# Nanobody substitutions against a pyridoxamine 5'-phosphate oxidase N-terminal domain-containing protein

The target was a pyridoxamine 5'-phosphate oxidase N-terminal domain-containing protein from Actinomycetota.

Target sequence: MGLGDEKYVLLTTFKRDGTPVATPVWSVALGEREIGFWTSSGSGKAKRLAHTERVTVQPCDARGRTKSGSEPVEATARLVEGAELETIRQAVVTKYGFMTKVTKALGTLGGIVKRKRIPYGDRGVVVTLPE

Starting nanobody, numbered sequentially rather than by an antibody scheme: QVQLQESGGGLVQPGGSLRLSCIASGRSVDDFDPGWFRQVPGKERTFVSGIFIGYNLLYYVNSVKGRFTISRDRAKNTVYLQMNSLKPEDTAVYYCAAQDEYGEYKYWGQGTQVTVSS

Predicted complex (target, then binder):
């Protein structure tokens, strides 16, 4: 079972000083060694990817708890938009269905409360796994 | 609030070992995510290792993976960094740090010098 088949993946992005920041994300298969998910262009992970492509990924539960015996897999990630983003959106809606509507509603409300209009899911992330 | 105090640094030959200790007060070591950073004079402080309790995750920068081990001792309220197979490039001041509730390393110790030299 590949990482694209997992319900959640713990994605780690890195600050400039090397500090890891781990967040659980949805995961969809995009190709032989590629997985994807969507994010906000205003997210911390999108900001960190602007200065380094390096990430790690590993299976986790909805709270980010890693599976026993799993190890982080070194990978690279890039932000995408346009056609690639729409491919990811379609796959995410297909895989997660109703939850996409729930998370969109919650994300919109959170953005308004912080007095900031933040687009929900306006960027895709393509993670390329090693061979 | 948590207060951190490192100890255990020193001079060691290449291939040797040291164990750094970081005694915490004000908060249990089970209630914050600890990390170790290091700083070479004239360079930025960089991440070495951390524990992310909520994710059940131990993390190591690639240059120390397999050689360094981070751990906690609840009875002594202490975080450790066991450093084996030390190399001259491990020479640095090592800092213990703790994350705040927002996930930022906000609380820092004073540092302990590790020198690896023949």
């Amino acid at each position: 079972m590949g990482l694209g088949d997992e319900k959640y993946v713990l994605l780690t992005t890195f600050k400039r000083d090397g500090t890891p920041v781990a967040t659980p994300v949805w995961s969809v298969a995009l190709g032989e060694r590629e997985i994807g998910f969507w994010t906000s262009s205003g997210s911390g992970k999108a900001k960190r990817l602007a200065h380094t492509e390096r990430v790690t990924v590993q299976p986790c539960d909805a709270r980010g708890r890693t599976k026993s015996g799993s190890e982080p897999v070194e990978a690279t990630a890039r932000l995408v938009e346009g056609a690639e983003l729409e491919t990811i959106r379609q796959a995410v809606v297909t895989k997660y269905g109703f939850m996409t509507k729930v998370t969109k509603a919650l994300g919109t409300l959170g953005g308004i409360v912080k007095r900031k209009r933040i687009p929900y899911g306006d960027r895709g992330v393509v993670v390329t796994l090693p061979e | 609030q948590v207060q951190l105090q490192e100890s255990g640094g020193g001079l060691v030959q290449p291939g040797g070992s040291l164990r750094l200790s970081c005694i915490a007060s004000g908060r249990s070591v089970d209630d914050f995510d600890p990390g170790w950073f290091r700083q070479v004079p004239g360079k930025e402080r960089t991440f070495v290792s951390g524990i992310f309790i909520g994710y059940n995750l131990l993390y190591y920068v690639n240059s120390v993976k397999g050689r360094f081990t981070i751990s906690r001792d609840r009875a002594k309220n202490t975080v450790y960094l066991q450093m084996n197979s030390l190399k001259p490039e491990d020479t640095a001041v090592y800092y213990c740090a703790a994350q705040d509730e927002y996930g930022e390393y906000k609380y820092w110790g004073q540092g302990t010098q590790v020198t690896v030299s023949s």

All structures and binding outcomes here were computed rather than measured.

## The CDR3 salt bridge

The first design made the substitution E104D in CDR3, where Glu104 formed a salt bridge with target Lys15. Relative to the starting nanobody, predicted binding deteriorated. The variant could not be placed reliably on the target. Aspartate keeps the charge but is one methylene shorter, so it may have struggled to reach the lysine.

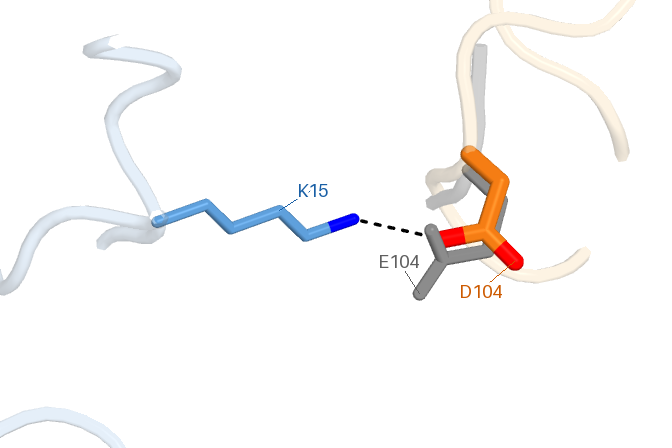
E104D beside target Lys15, with the old side chain gray, the new one orange and the target's residues blue. Only one of the repeated predictions is pictured each time, with dashes for its possible hydrogen bonds; the discussion ignores those that don't recur across predictions.

## CDR2 and the surface around target Ala22 and Gly64

Y55A removed a CDR2 ring that lay against target Leu10, Ala22, Pro24 and Gly64. Tyr55 also hydrogen-bonded to the backbone of target Ala22 and, through its own main chain, to target Thr66. Under this substitution, modelled affinity moved downward. No dependable pose emerged, but a methyl group probably covered too little of this surface.

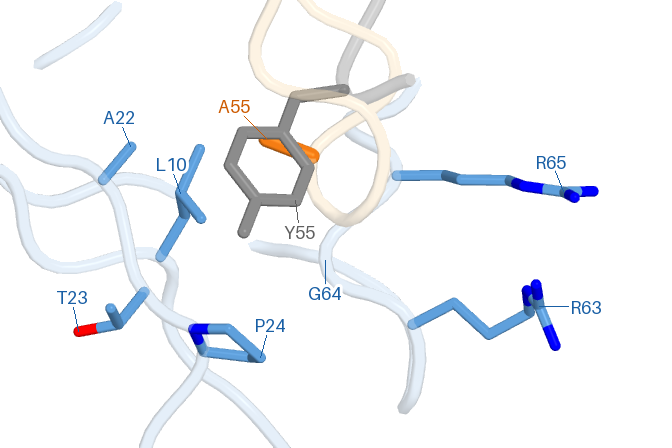
Y55A with nearby target residues, including Leu10, Ala22, Pro24 and Gly64.

G54K+Y55V replaced the same tyrosine along with Gly54, which only grazed target Arg65. The predicted outcome for engagement of the target was a loss, and the binding geometry was uncertain. Lysine near an arginine could have been repelled, and valine lacks the reach of tyrosine, but the two effects were not separated.

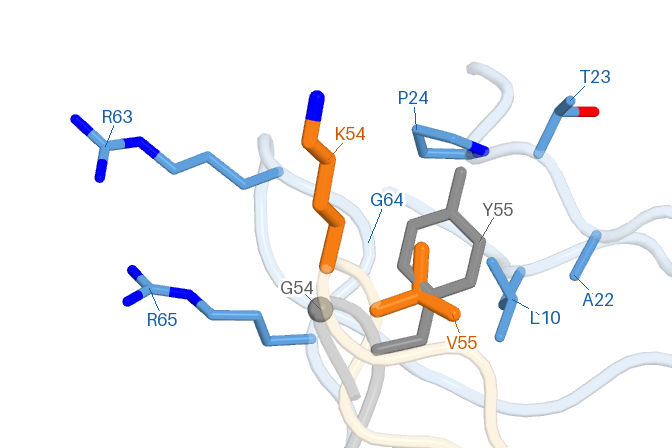
G54K+Y55V near target Leu10, Ala22, Pro24, Gly64 and Arg65.

F52W+Y55W enlarged both Tyr55 and Phe52, a CDR2 residue resting on target Pro20. Introduced together, the tryptophans compromised computed affinity. With no trustworthy pose, crowding by the larger rings was only a possible explanation.

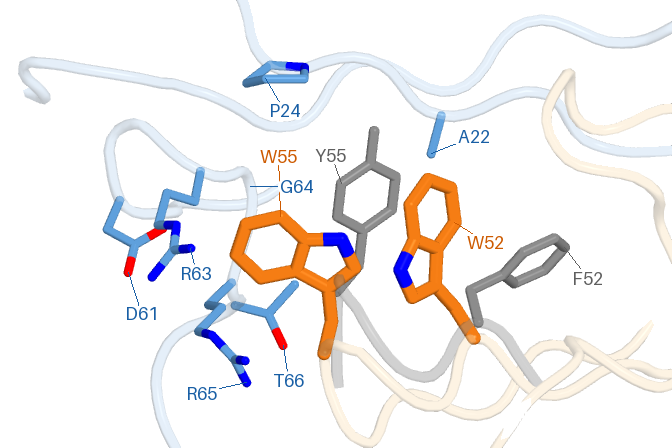
F52W+Y55W laid onto the earlier design's pose, near target Ala22, Pro24, Asp61, Gly64 and Thr66.

L58I altered a CDR2 residue with no consistent target contact. Relative to the starting nanobody, predicted binding improved, and this became the working design. Ile58 made no lasting contact either, but binder Asn56 now lay against target Arg65. Branching closer to the backbone may have adjusted the loop's shape.

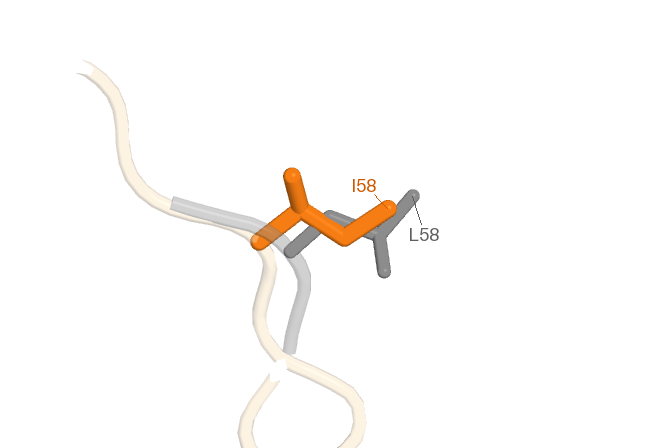
L58I, with no target residue close enough to be drawn.

Y55V+Y59I exchanged two CDR2 rings for branched aliphatic groups. Tyr55 had the contacts described above, while Tyr59 touched target Thr12, Phe14, Pro20, Thr56 and Pro72 and hydrogen-bonded to that Thr56. Under the pair, expected affinity moved sharply downward, and no reliable complex was obtained. Losing two broad packing surfaces was a plausible cause, though each one's share was unknown.

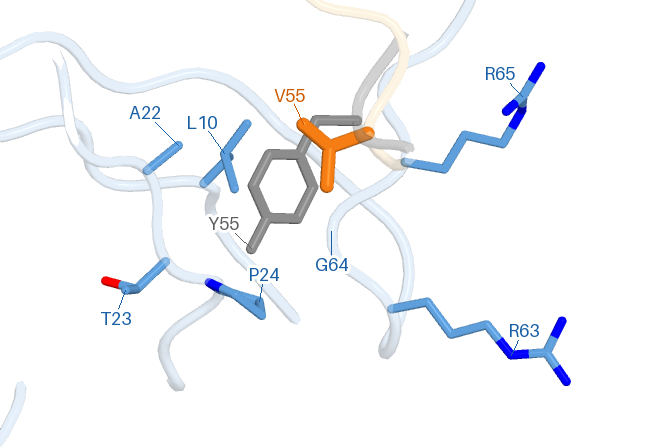
Y55V laid onto the earlier design's pose, near target Leu10, Ala22, Pro24 and Gly64.

Y55H+Q99K put a smaller ring in place of Tyr55 and changed CDR3 Gln99, which had no stable target partner. The computed outcome for target engagement was an improvement, and both substitutions joined L58I in the working design. His55 kept the packing against target Leu10, Ala22 and Gly64 and the main-chain bonds to Thr66. It gave up target Pro24 and hydrogen-bonded to the backbone of Gly64 instead of Ala22. Lys99 found no steady partner, so the new hydrogen bond was a tempting explanation, but this design could not assign the credit.

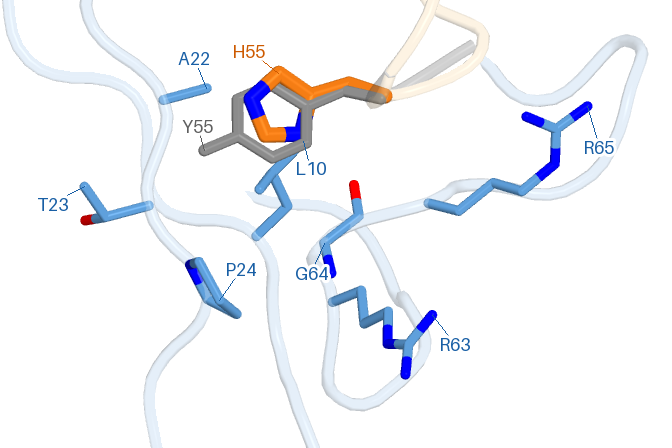
Y55H with target residues including Leu10, Ala22, Pro24 and Gly64.

## The target Pro20 patch and the interface margins

F52Y added a hydroxyl to the ring resting on target Pro20. Introduced into the binder, it improved predicted affinity and was carried forward. Tyr52 kept the packing and gained a hydrogen bond to the proline's backbone. That bond apparently outweighed binder Tyr59's loss of contact with target Phe14, Thr56 and Pro72.

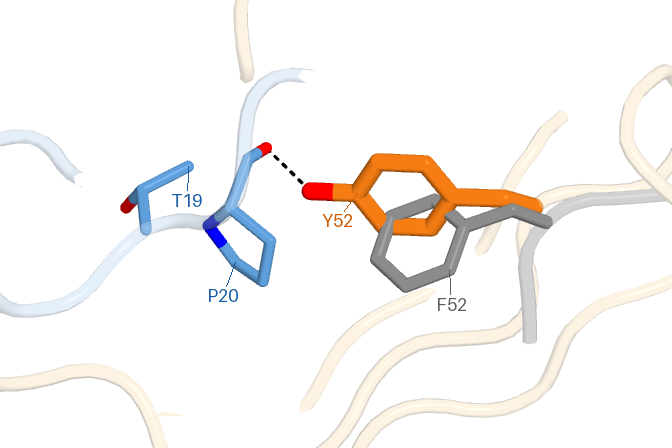
F52Y beside target Thr19 and Pro20.

K106A trimmed a CDR3 lysine that had no regular contact with the target. Relative to the working design, modelled binding was essentially unchanged, and Lys106 stayed. Alanine made no steady contact either, suggesting that this charge mattered little to the interface.

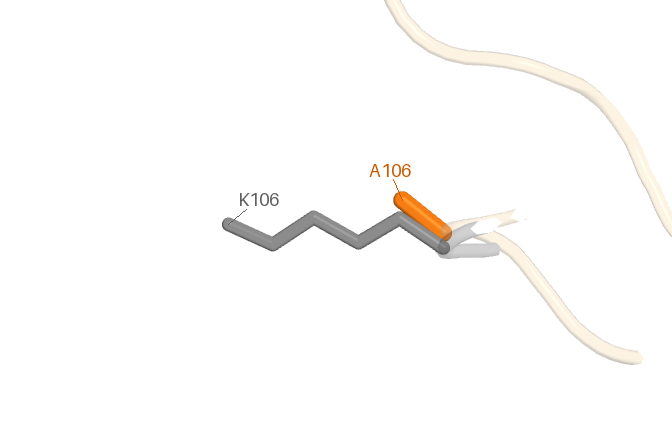
K106A, with no target residue near enough to be shown.

G54S added a small side chain where Gly54 brushed target Gly64 and Arg65. Under this substitution, computed affinity hardly moved, and glycine was retained. Ser54 only skimmed target Arg65, so it seemed to fit without contributing.

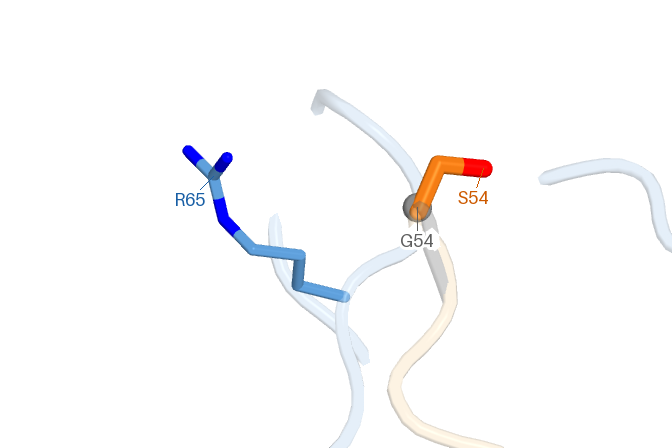
G54S beside target Arg65.

Y59F removed the hydroxyl from Tyr59, which by now hydrogen-bonded to target Thr12 and leaned on Thr12 and Pro20. The predicted outcome was no appreciable change, and tyrosine was kept. Phe59 preserved both packing contacts, while binder Leu57 gained one with target Gln58. The ring therefore appeared more important than its hydrogen bond.

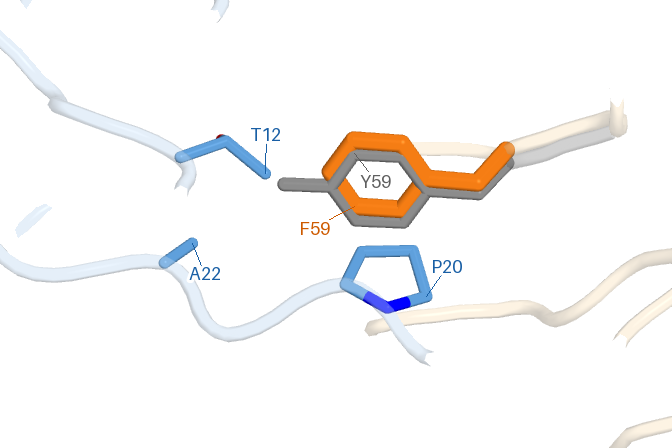
Y59F near target Thr12, Pro20 and Ala22.

## CDR2 between target Pro20 and Thr66

Y52W+H55M replaced the two side chains that hydrogen-bonded to the target backbone at Pro20 and Gly64. Together they severely compromised expected affinity. Trp52 still met target Pro20 but without the hydrogen bond, and Met55 touched only target Ala22, losing even the main-chain bonds to Thr66. Either substitution or both could have driven the decline.

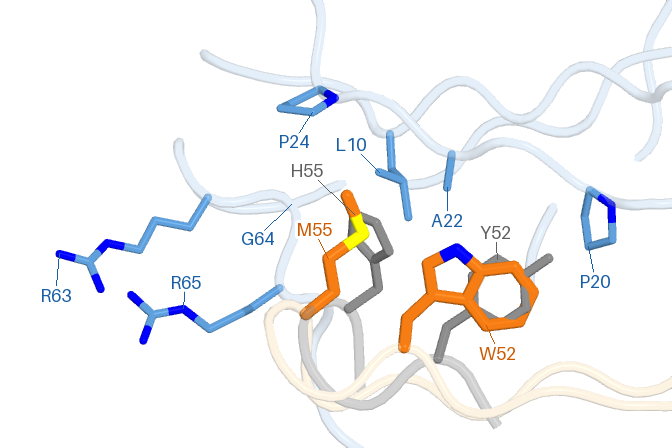
Y52W+H55M with target residues including Leu10, Pro20, Ala22 and Gly64.

L57W enlarged a CDR2 leucine that sat against target Thr66. Relative to the working design, predicted binding deteriorated greatly. Trp57 spread across target Leu10, Thr12, Pro20 and Ala22. Binder Tyr59 also gained contact with target Phe14 and a hydrogen bond to target Arg54, and binder Asn62 bonded to target Glu74. However, His55 lost its packing against target Leu10 and Ala22 and one bond to Thr66. The indole probably displaced the histidine from contacts worth more than all the new ones.

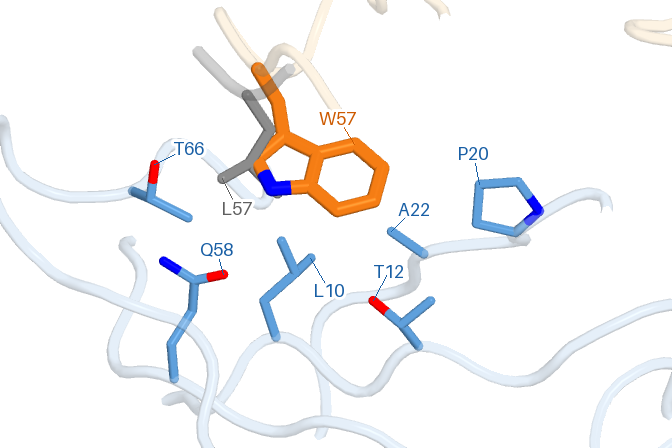
L57W among target Leu10, Thr12, Pro20, Ala22, Gln58 and Thr66.

Y52D put a short acid in place of the tyrosine that covered and hydrogen-bonded to target Pro20. Under it, modelled affinity moved downward. Asp52 made only a glancing contact with target Ala22, and His55 lost its bond to target Gly64, although binder Leu57 reached target Leu10. A carboxylate probably suited this site poorly, as it offers little nonpolar surface and cannot donate a hydrogen bond to a backbone carbonyl.

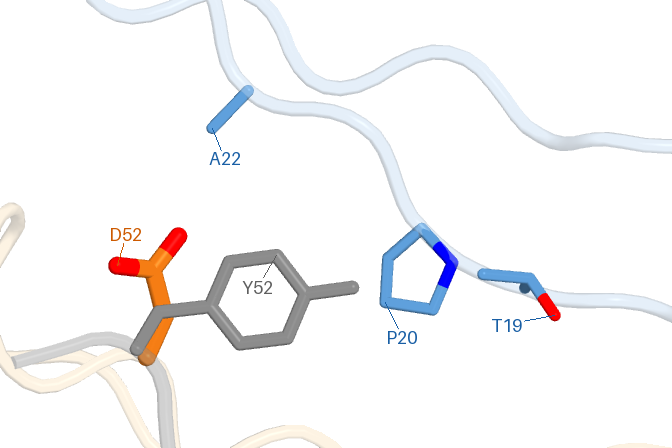
Y52D near target Thr19, Pro20 and Ala22.

H55K replaced the imidazole that lay against target Leu10, Ala22 and Gly64. The computed outcome for target engagement was a large loss. Lys55 kept the main-chain bonds to target Thr66 and the contacts with Ala22 and Gly64, but it lost the Gly64 hydrogen bond, and target Leu10 met binder Leu57 instead. A flexible, charged chain seemed a poor substitute for a compact ring with a well-placed donor.

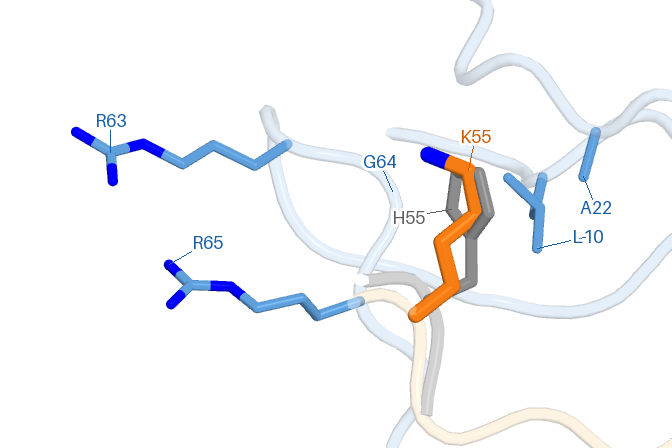
H55K near target Leu10, Ala22, Arg63, Gly64 and Arg65.

H55L offered that same target patch a purely nonpolar side chain. Introduced into the binder, it compromised predicted affinity. Leu55 touched only target Gly64 and kept none of the histidine's hydrogen bonds, suggesting that hydrophobicity alone could not seat the loop.

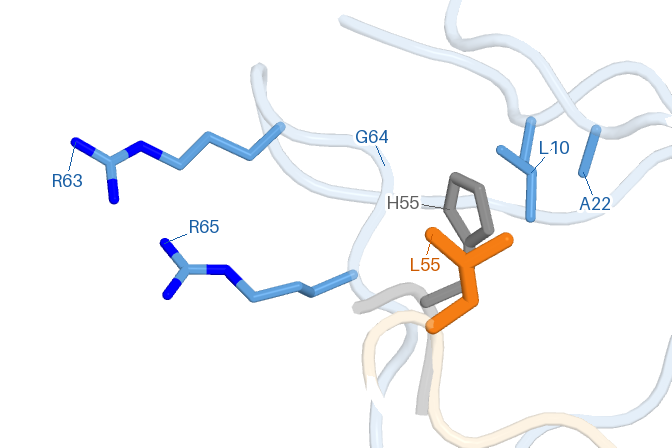
H55L near target Leu10, Ala22, Arg63, Gly64 and Arg65.

G54S+H55Y changed the glycine beside target Gly64 and Arg65 and restored tyrosine in place of the histidine bonded to Gly64. Relative to the working design, modelled binding deteriorated steeply. Tyr55 touched target Leu10, Ala22, Arg63 and Gly64 and kept the Thr66 bonds, but its side-chain hydrogen bond returned to Ala22. Ser54 skimmed target Arg65, binder Tyr52 gained target Ala22, and binder Leu57 left target Thr66. Since G54S alone had been neutral, the likely cause was the tyrosine, by itself or in combination with serine.

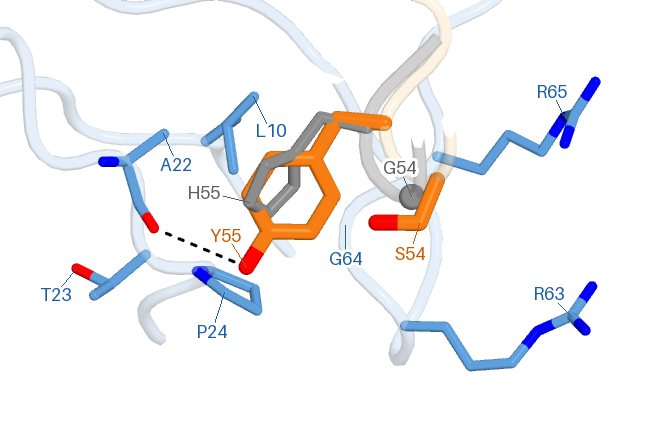
G54S+H55Y with target residues including Leu10, Ala22, Arg63, Gly64 and Arg65.

## The whole interface

The best design was F52Y+Y55H+L58I+Q99K. It was predicted to bind far better than the starting nanobody, with moderate confidence in the modelled interface.

Final sequence: QVQLQESGGGLVQPGGSLRLSCIASGRSVDDFDPGWFRQVPGKERTFVSGIYIGHNLIYYVNSVKGRFTISRDRAKNTVYLQMNSLKPEDTAVYYCAAKDEYGEYKYWGQGTQVTVSS

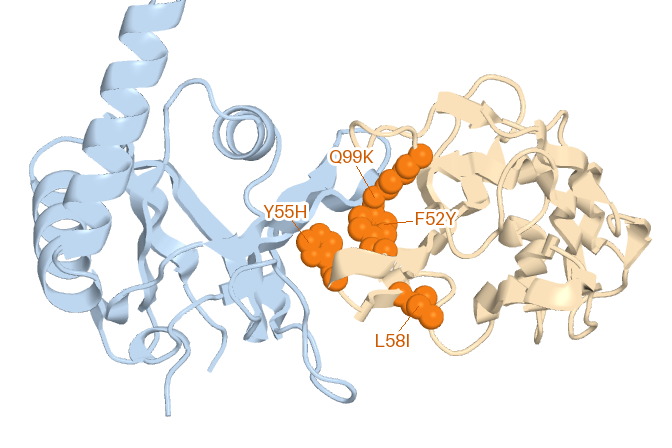
The final complex, with the target pale blue, the binder pale orange and the side chains that differ from the start as orange spheres.

The predictions favored CDR2 rings that both packed against the target and hydrogen-bonded to its backbone: tyrosine at binder position 52 for target Pro20, and histidine at 55 for target Leu10, Ala22 and Gly64. The main chain at binder positions 55 and 56 held target Thr66. Leucine was preferred to tryptophan at 57 and isoleucine to leucine at 58, while 59 accepted tyrosine or phenylalanine.

Outside CDR2, the models favored glutamate over aspartate at binder position 104, opposite target Lys15. Framework Phe47 lay along target Asp17 to Pro20, and CDR3 Tyr105 met target Thr19, but neither was varied, and Q99K was never tested alone.

The predictions argued against small, aliphatic or lysine side chains at binder position 55, an acid at 52, and the tryptophan-bearing versions of CDR2 that were tried. Extra contacts brought no predicted benefit when they came at the expense of His55's fit.